# A minibinder against a Bacillota histidine kinase/HSP90-like ATPase domain

The binder covers a mostly helical surface on a histidine kinase/HSP90-like ATPase domain-containing protein from Bacillota. One target helix is rich in acidic side chains, while its neighbor presents leucine, isoleucine and methionine, with aspartates near either end. None of these binders has been made or assayed, so structures and binding effects alike are predictions.

Target sequence: MKNIIQLRIPKNSNYIGITRMTAASIGNNMNFNIDDIEDIKVIVSEISIFFINHLKENQHEFEIQFKIHHDKLEISFSDLNEGELVVEEDDLSLMIIQSLSDDFQMVTVNNKMKISKILSRQV

Starting binder: DDDRDDDDDRDDDDDEDDWDDLRDYLRRILHVLKRIAPRAKGNEPIAREANRLIALIEDFLENGELPEDLVDKIKAVLGIFLDLKKRKRQ

Predicted starting complex, target first:
């Protein structure tokens, strides 16, 4: 049975801290090292900011799902809005997210972004 | 730059809130650069440029002088890193 933690968070910068602390706590319970936990905190902050800035006129919430696997953490953000993400190839937030993630997927038509961090992948 | 701990604070100007947001963003950028620099090996041009940008951002956070084109320079470093990351796959 997979462990899944799900949040519905208002699209407001005031609540990014809750998401960041939840992600850090999950990473700590999975025994990620300090550097990887900081990567995870930055990733969820950048994804939150990205959605807030690009979808600010629609639904007031997004869903965040943490899927805890034995050897990785998957994090997905979803916003079931009418709007569609319009993304430039050199978007700094996306470059930051991709630089810190082991895997990255984005589906602009569904306003969904998914990343993973692999646990215990050394060297 | 931490005199907003609420005491006699007056809301004279919203510009201070904008500067705090920029500093928080730059600290996240610092984290990214510090994570990728050692993974680009010490002799790579990207590692040298990442370390230069780290120094510039740290100097700004202490002294308040922001270099022009900082964002463009950061994008250039990250773009090269992502290309190298893609090529490292067999």
């Amino acid at each position: 049975m997979k462990n899944i933690i799900q949040l519905r968070i208002p699209k407001n910068s005031n609540y990014i801290g809750i998401t960041r602390m939840t992600a850090a706590s999950i990473g700590n319970n999975m025994n990620f090292n300090i550097d990887d936990i900081e990567d995870i905190k930055v990733i969820v902050s950048e994804i939150s900011i990205f959605f807030i800035n690009h979808l600010k006129e629609n639904q007031h919430e997004f869903e965040i799902q943490f899927k805890i696997h034995h050897d990785k953490l998957e994090i997905s953000f979803s916003d079931l809005n009418e709007g569609e993400l319009v993304v430039e190839e050199d978007d700094l937030s996306l470059m930051i997210i991709q630089s810190l993630s082991d895997d990255f997927q984005m589906v602009t038509v569904n306003n969904k972004m998914k990343i993973s961090k692999i646990l215990s992948r050394q060297v | 730059d931490d005199d907003r701990d609420d005491d006699d604070d007056r809301d004279d100007d919203d510009d201070e809130d904008d500067w705090d947001d920029l500093r928080d963003y730059l600290r996240r950028i610092l984290h990214v650069l510090k994570r990728i620099a050692p993974r680009a090996k010490g002799n790579e041009p990207i590692a040298r440029e990442a370390n230069r940008l780290i120094a510039l951002i740290e100097d700004f956070l202490e002294n308040g002088e922001l270099p022009e084109d900082l964002v463009d320079k950061i994008k250039a470093v990250l773009g090269i890193f992502l290309d190298l990351k893609k090529r490292k796959r067999q």

The binder's helix 1 spans both target helices, using Tyr25, Arg28, Ile29, His31, Val32 and Arg35. Its helix 3 follows the hydrophobic one, using Lys75, Leu78, Phe81, Leu82 and Lys85. Each step makes substitutions in the working design, meaning the best binder so far, and is judged against it.

## The aspartate cluster and the hydrophobic helix

In step 1, under Arg35Tyr, predicted affinity for the target goes down. The binder's arginine forms salt bridges with target Asp35, Asp36 and Asp39. Tyrosine still rests against target Asp39 and Leu100 but has no charge to offer the cluster, which probably explains the loss. Arg35 stays.

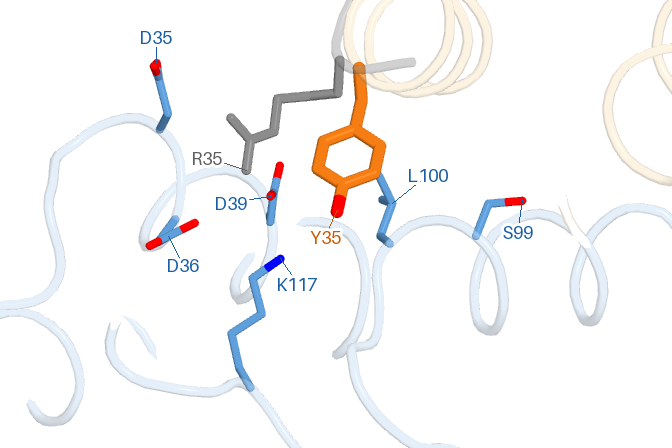
Arg35Tyr, with the old side chain in gray, the new one in orange, and target residues including Asp35, Asp36 and Asp39 in blue. Throughout, dashed lines are the polar contacts of just the one model drawn; the discussion ignores those that don't recur across predictions.

Step 2 places Leu78Gln in the working design and shifts predicted binding very unfavorably. Leucine lies against target Met95, whereas the variant cannot be placed reliably on the target. A polar amide is likely a poor partner for this greasy surface, and Leu78 is kept.

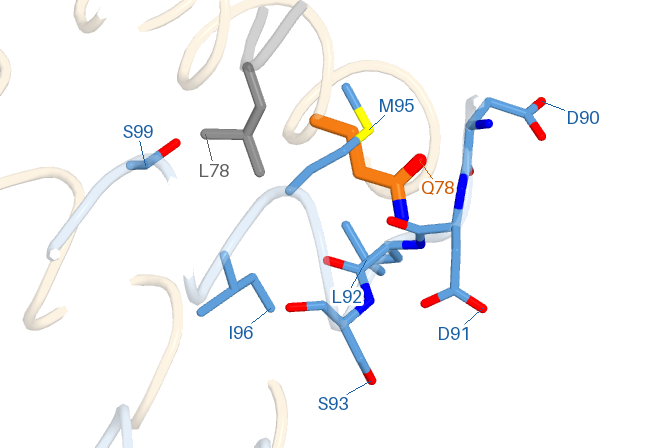
Leu78Gln, overlaid on the earlier design's pose, near target Leu92, Met95 and Ile96.

Carrying Val32Thr in step 3, the binder is predicted to interact with the target more strongly than the working design does. Threonine has nearly the shape of valine and meets the same target residues, Ile96 and Leu100, so the contacts do not explain the gain. Thr32 is carried forward.

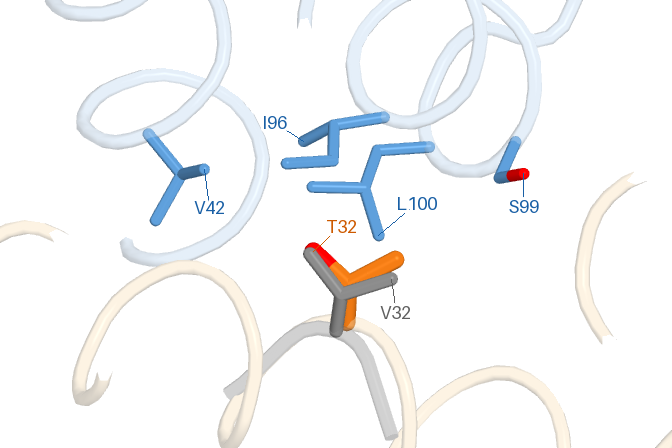
Val32Thr beside target Val42, Ile96, Ser99 and Leu100.

## The ends of the hydrophobic helix

Under Arg4Asp, Lys75Glu, Leu82Trp and Lys85Met in step 4, computed affinity falls. Binder position 4, in a loop, has no lasting contact either way. Glu75 puts a negative charge beside target Asp90, where lysine makes a salt bridge. Trp82 retains target Gln98 but loses Met95 and Ser99, and Met85 gives up lysine's hydrogen bonds to the target backbone at Gln98 and Ser101. Any of these losses could contribute, and the set is dropped.

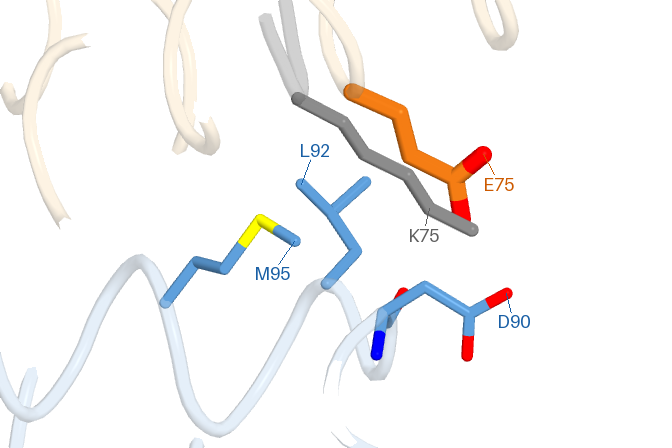
Lys75Glu beside target Asp90, Leu92 and Met95.

Arg89Lys, introduced in step 5, leaves predicted binding about where it was. The arginine, at the end of binder helix 3, has no consistent partner here. Lysine gains a hydrogen bond to the backbone of target Asp102, perhaps too exposed to matter, and Arg89 remains.

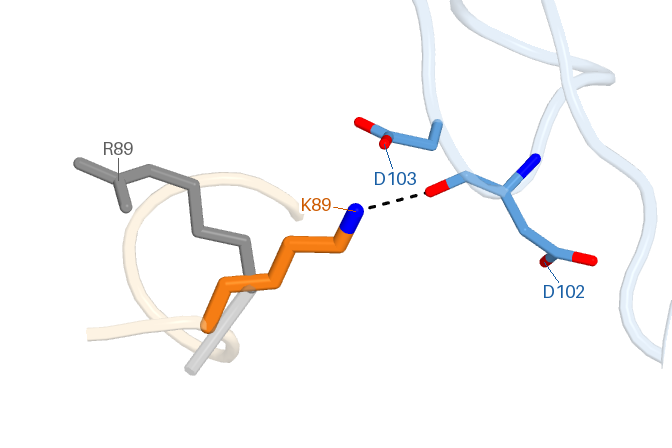
Arg89Lys near target Asp102 and Asp103.

## The central patch and its flanks

With Thr32Trp in step 6, the binder forms a far weaker modelled interaction than the working design. Threonine fits against target Ile96 and Leu100, but no dependable bound arrangement emerges with tryptophan. Its ring system is probably too large for the space, so Thr32 stays.

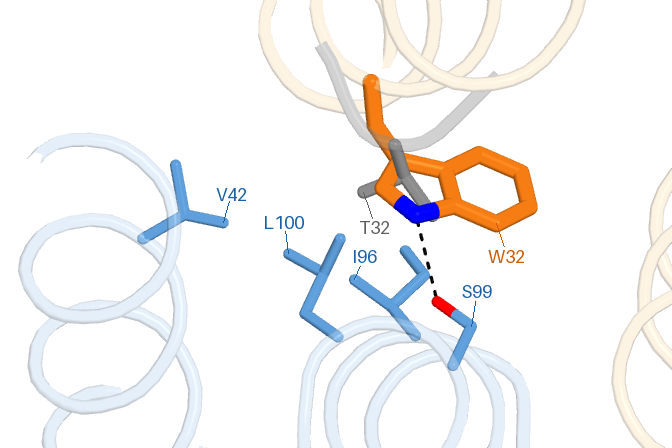
Thr32Trp with target Val42, Ile96, Ser99 and Leu100.

Under Ile36Pro and Leu78Phe in step 7, expected affinity drops steeply. Beforehand, binder Ile36 only grazes target Ser99 and binder Leu78 meets target Met95; afterward, the binder's placement is uncertain. Proline could disrupt helix 1 and phenylalanine adds bulk, but this step cannot separate their effects. Neither is kept.

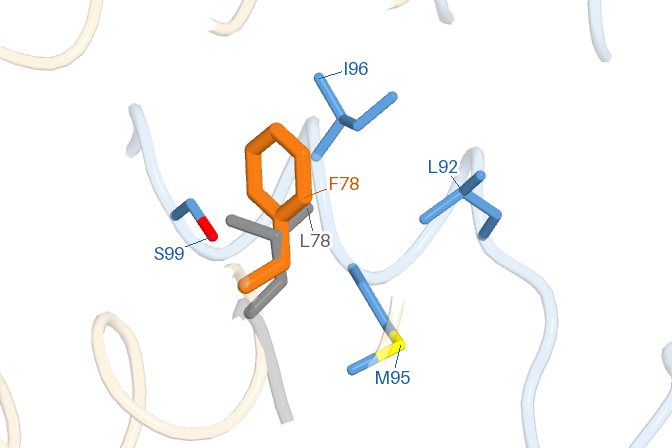
Leu78Phe with target Leu92, Met95, Ile96 and Ser99.

Step 8 puts Arg28Ser, Arg35Ile, Leu82Ile and Lys85Ala into the working design, shifting computed binding sharply for the worse. There is no trustworthy complex to inspect. The set removes the arginines that pair with target Glu46 and the aspartate cluster, along with a lysine that bonds to the target backbone. Losing so much positive charge plausibly hurts against an acidic surface, and the variant is discarded.

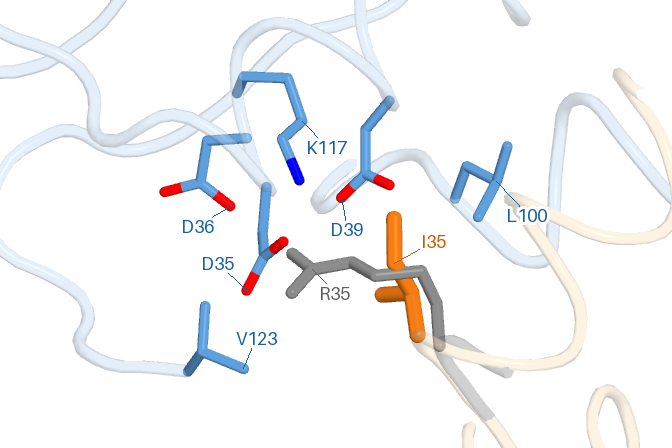
Arg35Ile, superimposed on the earlier design's pose, near target Asp35, Asp36 and Asp39.

Carrying Lys75Val and Phe81Asn in step 9, the binder is predicted to hold the target far more weakly. How it would sit is unclear. Valine cannot reproduce lysine's salt bridge with target Asp90, and asparagine lacks the ring that leans on target Ser99. Either loss may matter, and the working design is unchanged.

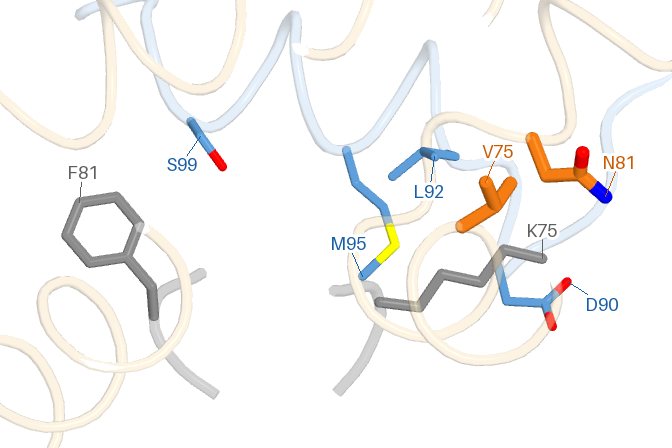
Lys75Val and Phe81Asn, laid onto the earlier design's pose, with target Asp90, Leu92, Met95 and Ser99.

## Along the acidic helix

Under Tyr25Lys and Pro38Gln in step 10, predicted affinity goes up. In the working design, tyrosine touches target Glu46, Leu92 and Ile96. Lysine lets go of Ile96 but adds a salt bridge to Glu46 and a hydrogen bond to target Ser93, as suits a hydrocarbon stem with a charged tip. Binder Gln38 brushes target Asp35, and removing proline may steady helix 1; next door, binder Arg39 gains a hydrogen bond to the backbone of target Ser99. The credit cannot be divided, and both substitutions are adopted.

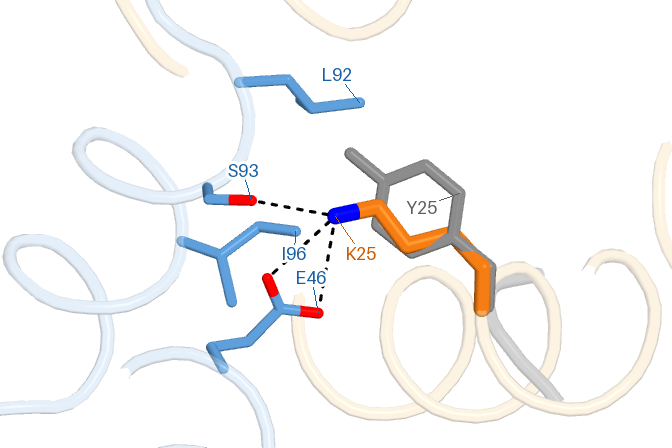
Tyr25Lys among target Glu46, Leu92, Ser93 and Ile96.

Arg28His, Ile29Val, Thr32Val and Arg39Lys, placed together in step 11, shift modelled binding favorably. Binder His28 replaces the salt bridge to target Glu46 with a hydrogen bond while staying against target Val42. Val29 settles onto target Leu92 and Ile96, which isoleucine by now only skims, and Val32 keeps threonine's partners. Lys39 loses arginine's links to target Ser99 and Asp102. Closer packing may outweigh the lost polar contacts, though nothing shows that the return to valine itself helps. All four join the working design.

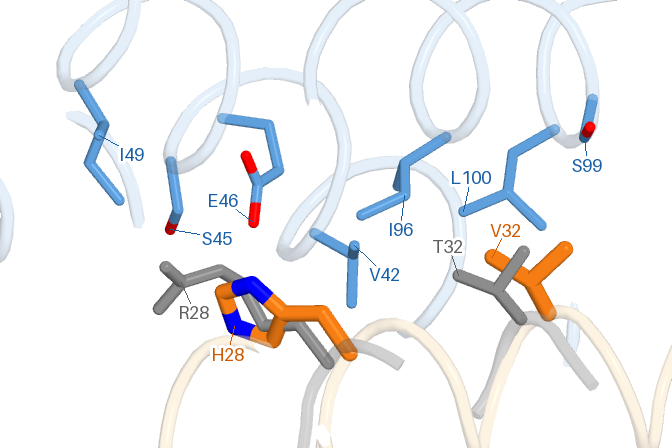
Arg28His and Thr32Val with target Val42, Glu46, Ile96 and Leu100.

With Val32Lys, Gln38Glu, Phe81Met and Lys85Glu in step 12, the predicted interaction is far weaker than that of the working design. No convincing bound structure results. Judging from the old contacts, Lys32 would push a charge against target Ile96 and Leu100, Glu38 would face target Asp35, and Glu85 could not donate lysine's hydrogen bonds. Met81 also removes the ring beside target Ser99. The set is rejected.

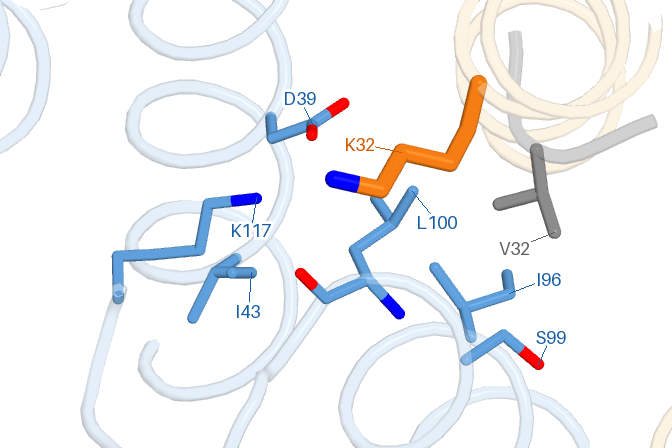
Val32Lys, overlaid on the earlier design's pose, near target Asp39, Ile96 and Leu100.

Under Lys25Ala and His31Lys in step 13, computed affinity goes down sharply. Alanine forfeits the contacts with target Glu46, Leu92 and Ser93 and only just reaches Ile96. Binder Lys31 gains a salt bridge with target Glu38, but loses histidine's hydrogen bond to target Asp39 and its contact with Leu100. The new charge pair apparently cannot repay the combined losses, so Lys25 and His31 stay.

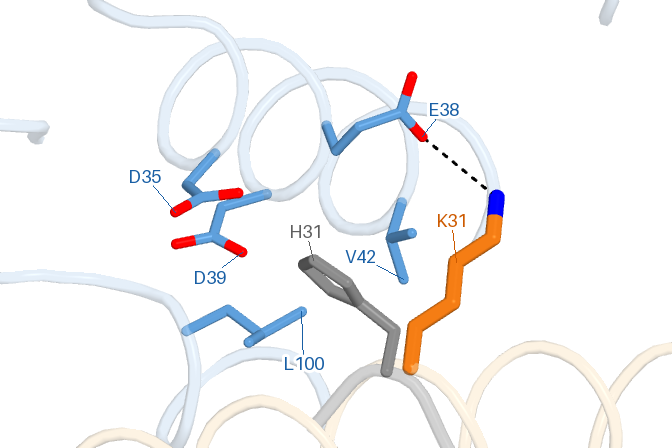
His31Lys with target Glu38, Asp39, Val42 and Leu100.

## The surface around target Met95

Step 14 brings Val32Pro, Lys75Leu, Phe81His and Lys85Ile into the working design, with a large unfavorable shift in predicted binding. Pro32 keeps valine's contacts but may distort helix 1, where binder His31 loses its hydrogen bond to target Asp39 and binder Arg35 its salt bridge to target Asp35. Leu75 preserves lysine's packing without its polar bonds to target Asp90, while His81 and Ile85 merely graze target Ser99. No single cause is isolated, and none of the four is kept.

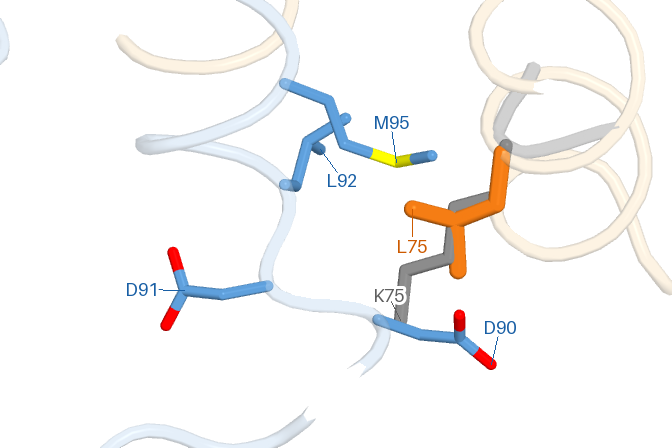
Lys75Leu beside target Asp90, Leu92 and Met95.

Carrying Leu82Ile in step 15, the binder forms a modelled interaction that roughly matches the working design's. Isoleucine still covers target Met95 and Gln98 but no longer meets Ser99, suggesting that this particular contact is dispensable. Leu82 is retained.

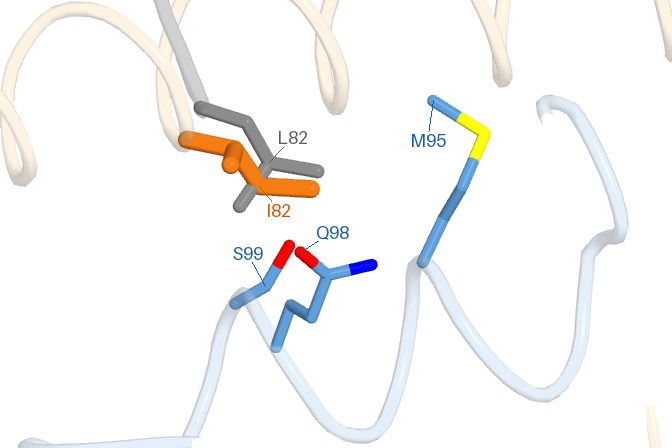
Leu82Ile beside target Met95, Gln98 and Ser99.

Under Val29Ala, Lys75Ala, Leu78Phe and Leu82Ile in step 16, expected affinity holds about steady. The alanines make only glancing contacts, and the salt bridge to target Asp90 disappears. Binder Phe78 spreads beyond target Met95 to Leu92 and Ile96, possibly compensating, while Ile82 behaves as before. Phenylalanine can evidently fit here, which points toward proline as the problem in step 7, although the neighboring residues differ. The set is not adopted.

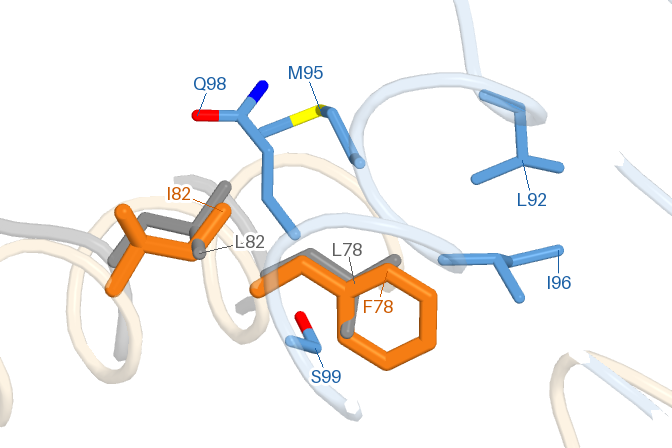
Leu78Phe and Leu82Ile with target Leu92, Met95, Ile96 and Gln98.

## The whole interface

The best design overall comes from step 11 and is predicted to bind far better than the starting binder. It carries Tyr25Lys, Arg28His, Ile29Val, Pro38Gln and Arg39Lys, with position 32 back at valine, and its interface is modelled with confidence.

Final binder: DDDRDDDDDRDDDDDEDDWDDLRDKLRHVLHVLKRIAQKAKGNEPIAREANRLIALIEDFLENGELPEDLVDKIKAVLGIFLDLKKRKRQ

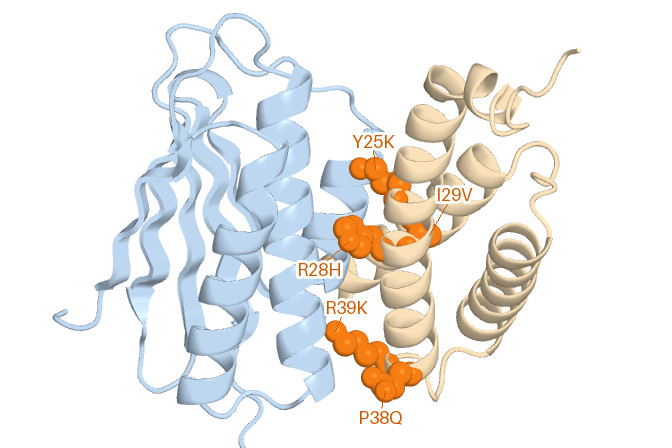
The final complex, with the target in pale blue, the binder in pale orange, and side chains that differ from the start as orange spheres.

Along the target's acidic helix, the predictions favor positive charges and hydrogen-bond donors. The clearest case is binder Arg35 against the aspartate cluster. Grouped substitutions also support binder Lys25 and His28 at target Glu46, and binder His31 at target Asp39.

Against the hydrophobic helix, they favor compact binder side chains, with valine at 29 and valine or threonine at 32, plus a nonpolar residue at 78 and leucine or isoleucine at 82. Binder Phe81, Lys75 and Lys85 complete the interface, the lysines bonding to target Asp90 and to backbone atoms. Their individual worth is unresolved, and Lys75 can be lost in at least one combination without a clear predicted cost.

The predictions argue against tryptophan at binder position 32, a polar amide at 78 and an uncharged residue at 35. Less directly, they discourage new prolines in helix 1 and acidic side chains facing the target's aspartates.